# Mutational analysis of a nanobody against a DUF309 protein

The target is a DUF309 domain-containing protein from Cyanophyceae.

Target sequence: MPPEFWQGVEQFNTGQFYACHDTLEALWIEALEPEKTLYQGILQVAVALYHLGNSNLRGATILLGEGCNRLRRYPSVFAGIDIDEFLDQSIALLKVLQYSQPESIVNLKLGEDAAFPIPRIVLVD

Starting nanobody, numbered sequentially rather than by an antibody scheme: QLQLVESGGGLVQAGGSMRLSCAASRNVGYLTVGWHRQAPGKQRELVAKIFLDETKYADSVKGRFTISRDNTKNTVYLQMNSLKVEDTAVYYCAAADITEGEVYWGQGTQVTVSS

A model of the two together, with the target as the first chain:
Amino acid sequence: MPPEFWQGVEQFNTGQFYACHDTLEALWIEALEPEKTLYQGILQVAVALYHLGNSNLRGATILLGEGCNRLRRYPSVFAGIDIDEFLDQSIALLKVLQYSQPESIVNLKLGEDAAFPIPRIVLVD
Amino acid sequence: QLQLVESGGGLVQAGGSMRLSCAASRNVGYLTVGWHRQAPGKQRELVAKIFLDETKYADSVKGRFTISRDNTKNTVYLQMNSLKVEDTAVYYCAAADITEGEVYWGQGTQVTVSS
């Protein structure tokens, strides 16, 4: 994986979702499979979290679902990532969002509300 | 499908200004729209992009170029000021649709900066 991929992972795991979007989008535009759909899946989850932090419940829910759909195409471990664990965490948040009302996220601080667990990209050796 | 048509290119003297337009066939307000350029014999490089309400620029153009968007006209602009000979390139508009997994490119418009 290129160094920029690991930069994107670090940005994601430190809550820098817009920066993660920029980093992974640049990779995605020029990428080939099997990496292209992985970049897209992670990128969609990052943008979903950016929308969630900006009180856009519908945009967050749609992109999170699409990101999960891309990620489920991969083996349980791929590119040093525990895909299954990241996907499980992302699906857990998706379920919460699907039953939420727009009013419940208006003042949401990402990572500060146990009702809205934020997925993390889990590395494996 | 999405069609992107660039216009506004041409010949300009160093130190001059030029505005490029990228007309989209539908609303692109929710996509990343950017300008890339390719000089002869060089790799294509990102110049500027806009996603939602935030912009990003290549270091070589910061302070000289401004990207903007008019959603009522489905058009993205690149205002280029203080042009240098090294800005000579074909400029391409691109839109990245991460929901559909598609990247759309325009045909390009030539910008030539003469000394």

All structures and outcomes described here are computed predictions, not experimental measurements.

## The CDR3 and CDR2 contacts

The first variant carries T99S, E102R and V103A in CDR3. Thr99 forms a backbone hydrogen bond with target Arg70, Glu102 grazes target Trp28, and Val103 rests against target Trp28 and Ile29. The variant ranks far lower, and without a reliable pose the cause remains open.

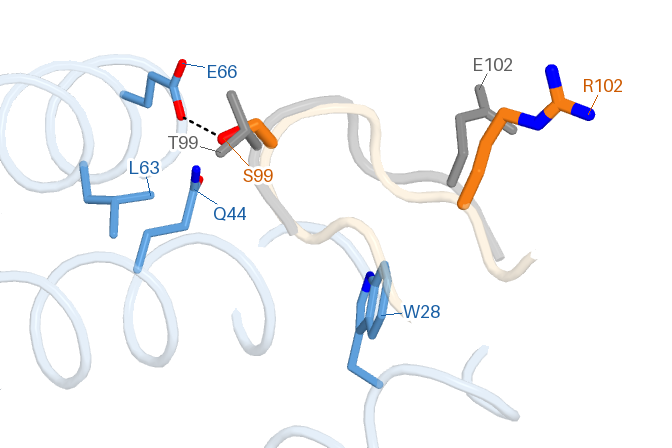
T99S and E102R near target Trp28 and Glu66, with old side chains gray, new ones orange and target residues blue. In every panel, a dashed line is a polar contact in that particular model; the discussion ignores those that don't recur across predictions.

The second variant combines E54Y in CDR2 with T99H and V103Y. Glu54 lies against target Tyr18 and shares a backbone hydrogen bond with it. Predicted binding is about unchanged, so the starting design remains the parent sequence. Tyr54 and His99 gain hydrogen bonds to target Tyr50 and Glu66 respectively, but Tyr103 misses target Trp28 and binder Phe51 loses its backbone bond to target Tyr18. Gains and losses may cancel.

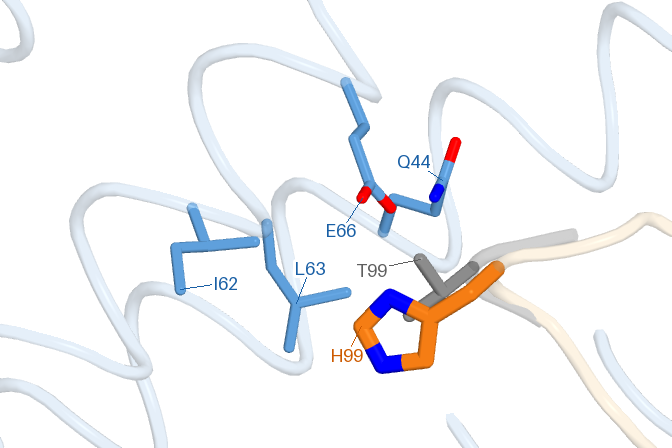
T99H beside target Leu63 and Glu66.

Next come Y30M, L52D and E54Y. Tyr30 in CDR1 has no stable contact, Leu52 touches target Tyr50 and His51, and Glu54 meets target Tyr18. The modelled interaction gets stronger, and this variant becomes the parent sequence. Met30 reaches target His51, Asp52 hydrogen-bonds to target Tyr50, and binder Tyr54 and Phe51 join it around that ring. Fuller engagement of this tyrosine may outweigh the losses, which include binder Lys49's salt bridge to target Glu25.

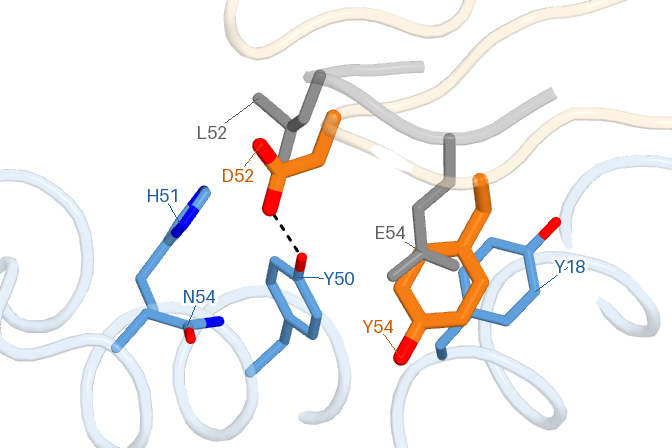
E54Y and L52D beside target Tyr18, Tyr50 and His51.

D52I, Y54W and V103T replace the two CDR2 residues just introduced at target Tyr50 and the valine on target Trp28 and Ile29. Together they are expected to reduce affinity sharply. No dependable complex emerges, though isoleucine's inability to replace the aspartate's hydrogen bond may contribute.

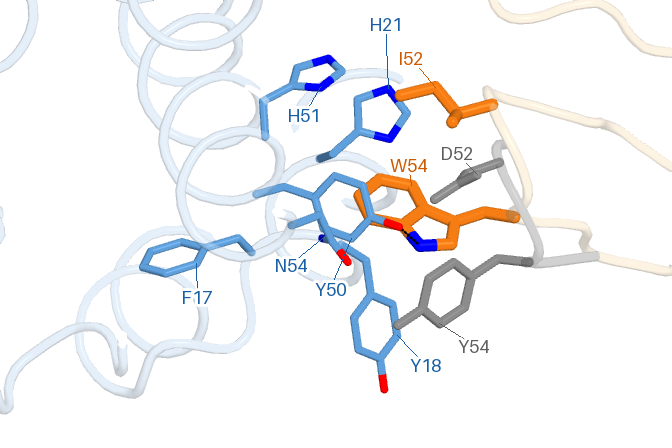
Y54W and D52I near target Tyr18, Tyr50 and His51.

In the variant with V28I, Y54E and D97S, the main contact at stake is that of Tyr54 with target Tyr18 and Tyr50. Binder Val28 has no steady partner, and Asp97 only brushes target Trp28. This combination underperforms in silico. Glu54 still touches both tyrosines, but a carboxylate probably suits their rings less well than a hydrophobic group.

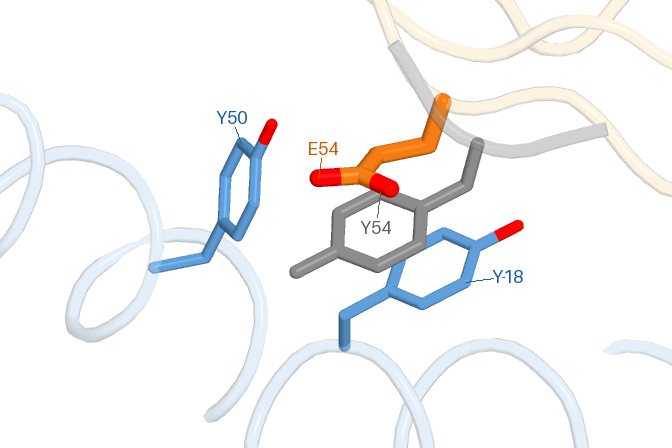
Y54E beside target Tyr18 and Tyr50.

D52L and Y54E restore the starting residues facing the target tyrosines, while V103A shortens the side chain on target Trp28 and Ile29. The modelled interaction gets much weaker. No pose is credible, perhaps because two separate patches are disturbed at once.

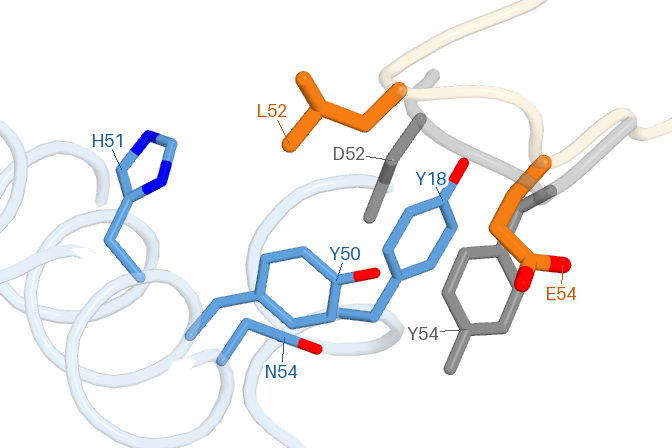
Y54E and D52L near target Tyr18, Tyr50 and His51.

## The aromatic patch and the central helical surface

F51S, D97R and I98V follow. Phe51 contacts target Tyr18, His21 and Tyr50, and Asp97 is peripheral. Ile98 lies on target Trp28, Leu43, Gln44 and Val47, with backbone hydrogen bonds to target Gln40 and Gln44. The mutations are predicted to diminish binding greatly. The nanobody cannot be placed reliably, plausibly because two well-packed hydrophobic side chains shrink together.

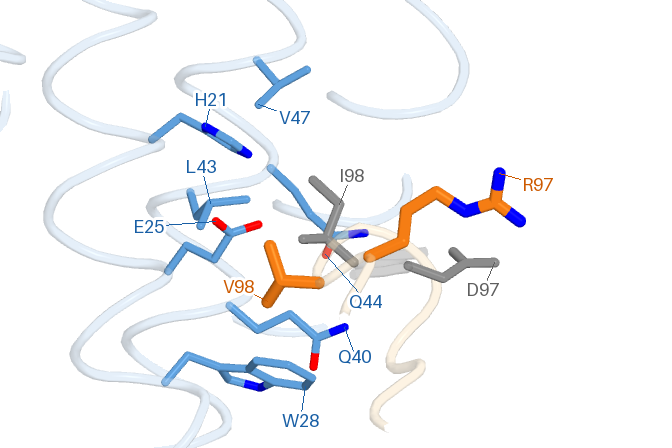
I98V and D97R near target Trp28, Leu43, Gln44 and Val47.

Y54I alone replaces the ring lying against target Tyr18 and Tyr50. It ranks level with the parent sequence and is not retained. Isoleucine keeps both contacts, suggesting that hydrophobic surface matters more here than aromaticity.

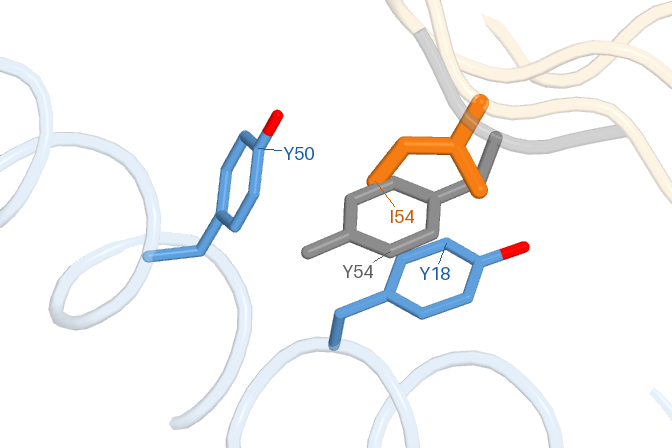
Y54I beside target Tyr18 and Tyr50.

M30T, Y54W and G101Y alter the methionine on target His51, the tyrosine on target Tyr18 and Tyr50, and a CDR3 glycine that skims target Trp28 and Gln40. The variant underperforms by a wide margin in silico. Either large ring might crowd the interface, but there is no trustworthy pose to show this.

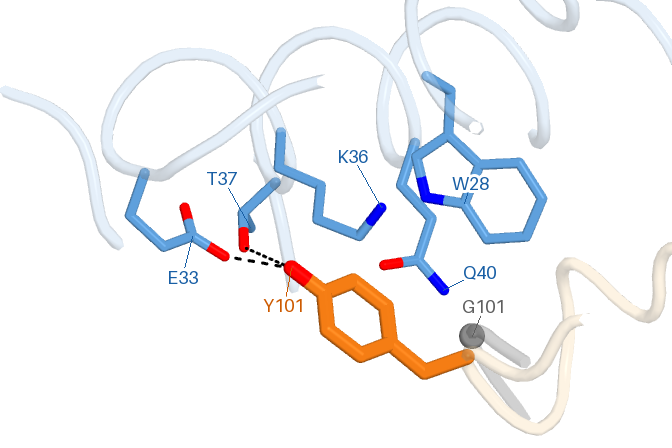
G101Y near target Trp28, Lys36 and Gln40.

A96S adds a hydroxyl to a CDR3 alanine sitting against target Glu25. This mutation is expected to reduce affinity. Serine keeps the same partner, so the contacts do not explain the decline; partly burying a polar group is one possible cost.

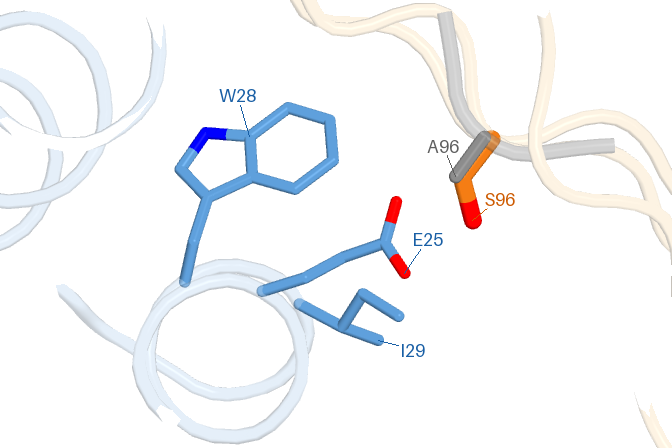
A96S beside target Glu25, Trp28 and Ile29.

M30D is then combined with T99H and V103Y. Met30 touches target His51, Thr99 has its backbone bond to target Arg70, and Val103 covers target Trp28 and Ile29. The variant ranks higher and becomes the parent sequence. His99 keeps the backbone bond, lies against target Leu63 and hydrogen-bonds to target Glu66. Asp30 has no stable partner, Tyr103 touches only target Ile29, and binder Ala96 gains target Trp28. The histidine's reach may help, but both CDR3 mutations also appeared in the neutral second variant, so Asp30 or the changed background may matter.

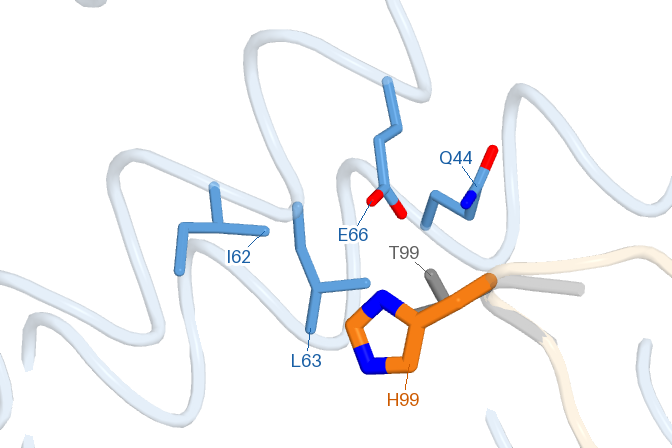
T99H with target Ile62, Leu63 and Glu66.

F51H, A96V and G101D affect the ring on target Tyr18, His21 and Tyr50, the alanine on target Glu25 and Trp28, and the glycine near target Gln40. Predicted binding falls steeply, leaving no well-defined complex. A more polar ring or added bulk in CDR3 could be responsible.

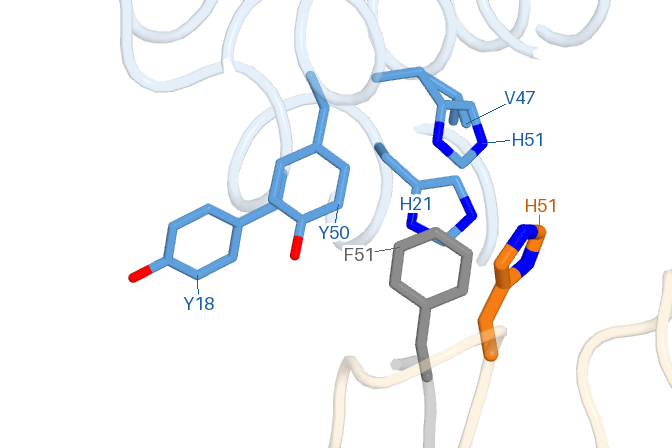
F51H among target Tyr18, His21 and Tyr50.

D52L, Y54E and H99T revert the two CDR2 residues at the target tyrosines and the histidine on target Leu63 and Glu66. The result ranks far lower. Hydrogen bonds to target Tyr50 and Glu66 still form, but Thr99 misses target Leu63, and binder Phe51, Ala96 and Ile98 each lose an interaction. The whole interface may be seated less closely.

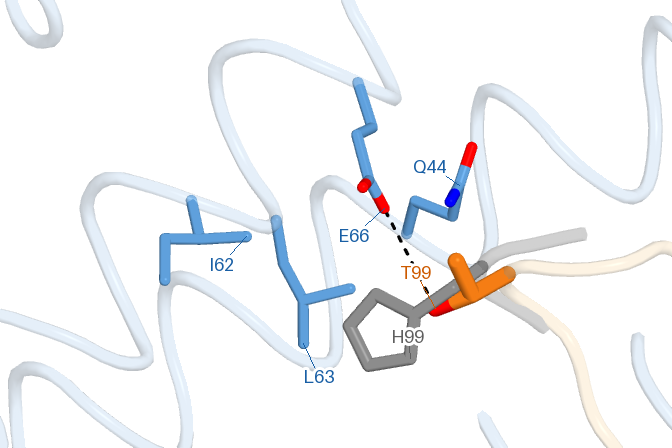
H99T beside target Leu63 and Glu66.

I98M changes only the residue lying on target Trp28, Leu43, Val47 and Leu63. It is predicted to boost binding and enters the parent sequence. Met98 preserves the backbone bonds to target Gln40 and Gln44 and trades packing against target Trp28 for Gln44. Its flexible, unbranched chain probably fits this largely hydrophobic helical surface more closely.

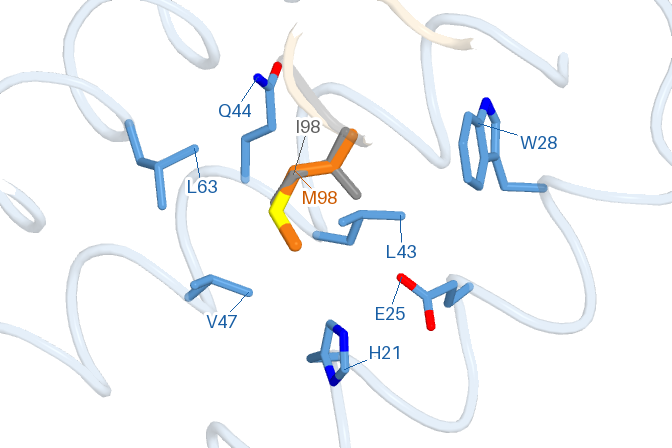
I98M among target Leu43, Gln44, Val47 and Leu63.

## The flanks of CDR2 and CDR3

Y54W, K56A and Y103A involve the binder's contacts with the target tyrosines, a salt bridge from Lys56 to target Asp22, and the ring on target Ile29. The modelled interaction becomes far weaker. Trp54 retains both tyrosine contacts, whereas neither alanine has a steady partner, which points to the truncations without clearing the tryptophan.

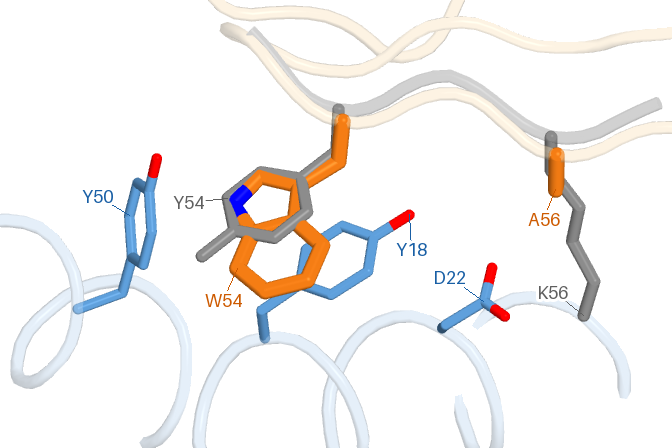
Y54W and K56A near target Tyr18, Asp22 and Tyr50.

D52L, G101I and Y103P replace the aspartate bonded to target Tyr50, the glycine skimming target Trp28, Gln40 and Arg70, and the tyrosine on target Ile29. A large reduction in affinity is expected. No reliable pose is found; isoleucine and proline may distort CDR3 while leucine forfeits a hydrogen bond.

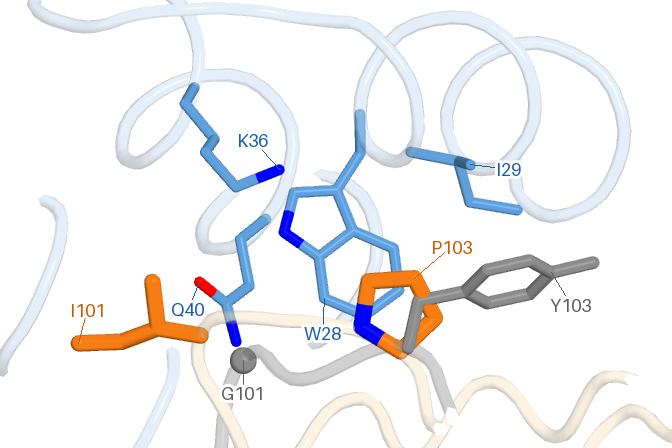
G101I and Y103P near target Trp28, Ile29 and Gln40.

Y54E, G101A and E102Y change the partner of target Tyr18 and Tyr50 along with two residues that lightly touch target Trp28. The variant strongly underperforms in silico. Glu54 loses target Tyr50 and binder Ala96 loses target Trp28, while Ala101 and Tyr102 remain marginal and seem to offer no compensation.

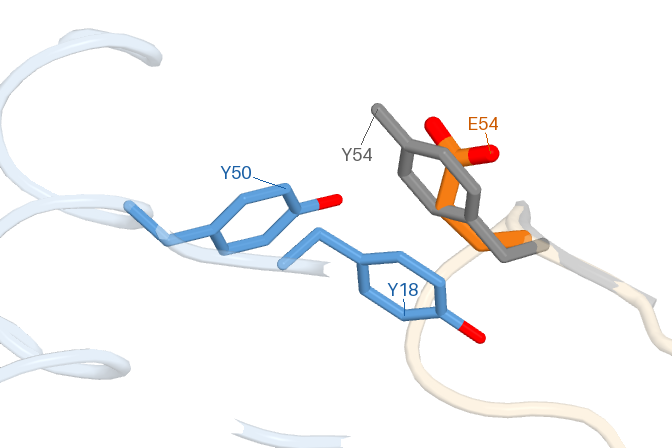
Y54E with target Tyr18 and Tyr50.

G101L isolates the glycine that grazes target Trp28, Gln40 and Arg70. This single mutation is predicted to diminish binding severely, even though leucine now packs against target Gln40. The loop may need glycine's backbone freedom, or there may be too little room for a side chain.

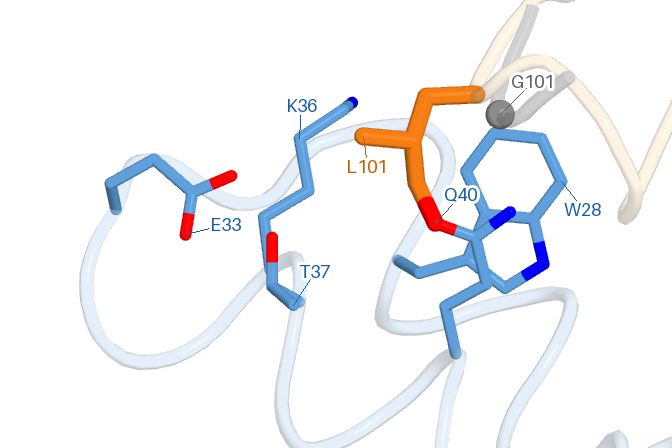
G101L near target Trp28, Lys36 and Gln40.

T32L, G101V and E102V replace a CDR1 threonine hydrogen-bonded to target Glu25 and the two residues brushing target Trp28. The variant ranks far lower and yields no convincing complex. Loss of the hydroxyl and loss of the glycine are both plausible causes.

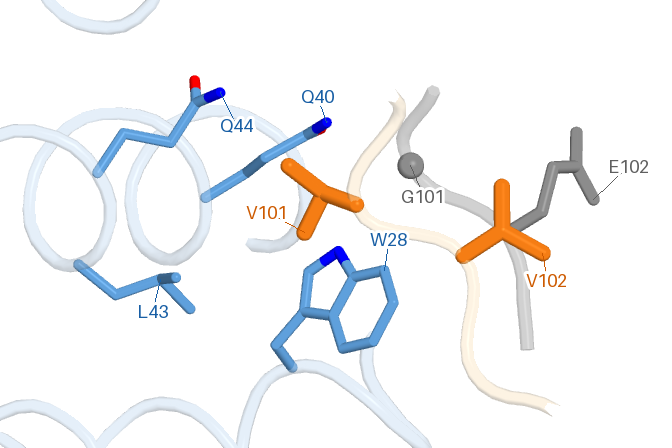
G101V and E102V near target Trp28, Gln40 and Gln44.

## What the target favors

The best design is the I98M variant, which carries Y30D, L52D, E54Y, I98M, T99H and V103Y relative to the start. It far outperforms the starting nanobody in silico, and its interface is predicted with confidence.

Final sequence: QLQLVESGGGLVQAGGSMRLSCAASRNVGDLTVGWHRQAPGKQRELVAKIFDDYTKYADSVKGRFTISRDNTKNTVYLQMNSLKVEDTAVYYCAAADMHEGEYYWGQGTQVTVSS

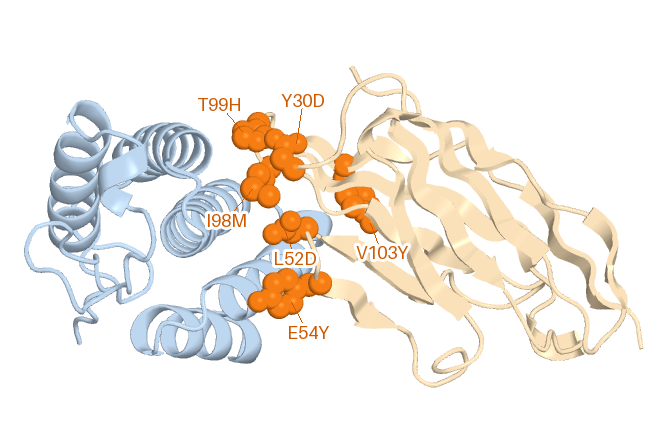
The final complex, with the target pale blue, the binder pale orange and side chains that differ from the start as orange spheres.

The predictions favor a CDR2 that gathers around target Tyr18 and Tyr50, using Phe51, a hydrogen-bonding Asp52, and tyrosine or isoleucine at position 54. Nearby, binder Lys49 and Lys56 pair with target Asp22, and binder Thr32 hydrogen-bonds to target Glu25. In CDR3, they favor a flexible Met98 on target Leu43, Gln44, Val47 and Leu63, His99 at target Glu66, a small nonpolar Ala96, and a substantial side chain such as Tyr103 on target Ile29.

The predictions disfavor replacing binder Gly101, despite its slight contacts, and placing serine at 96. Variants that introduce glutamate or tryptophan at 54, shorten 103 to alanine, or replace Phe51 or Asp52 also rank lower, although always alongside other mutations. Only the results for Y54I, A96S, I98M and G101L rest on single changes.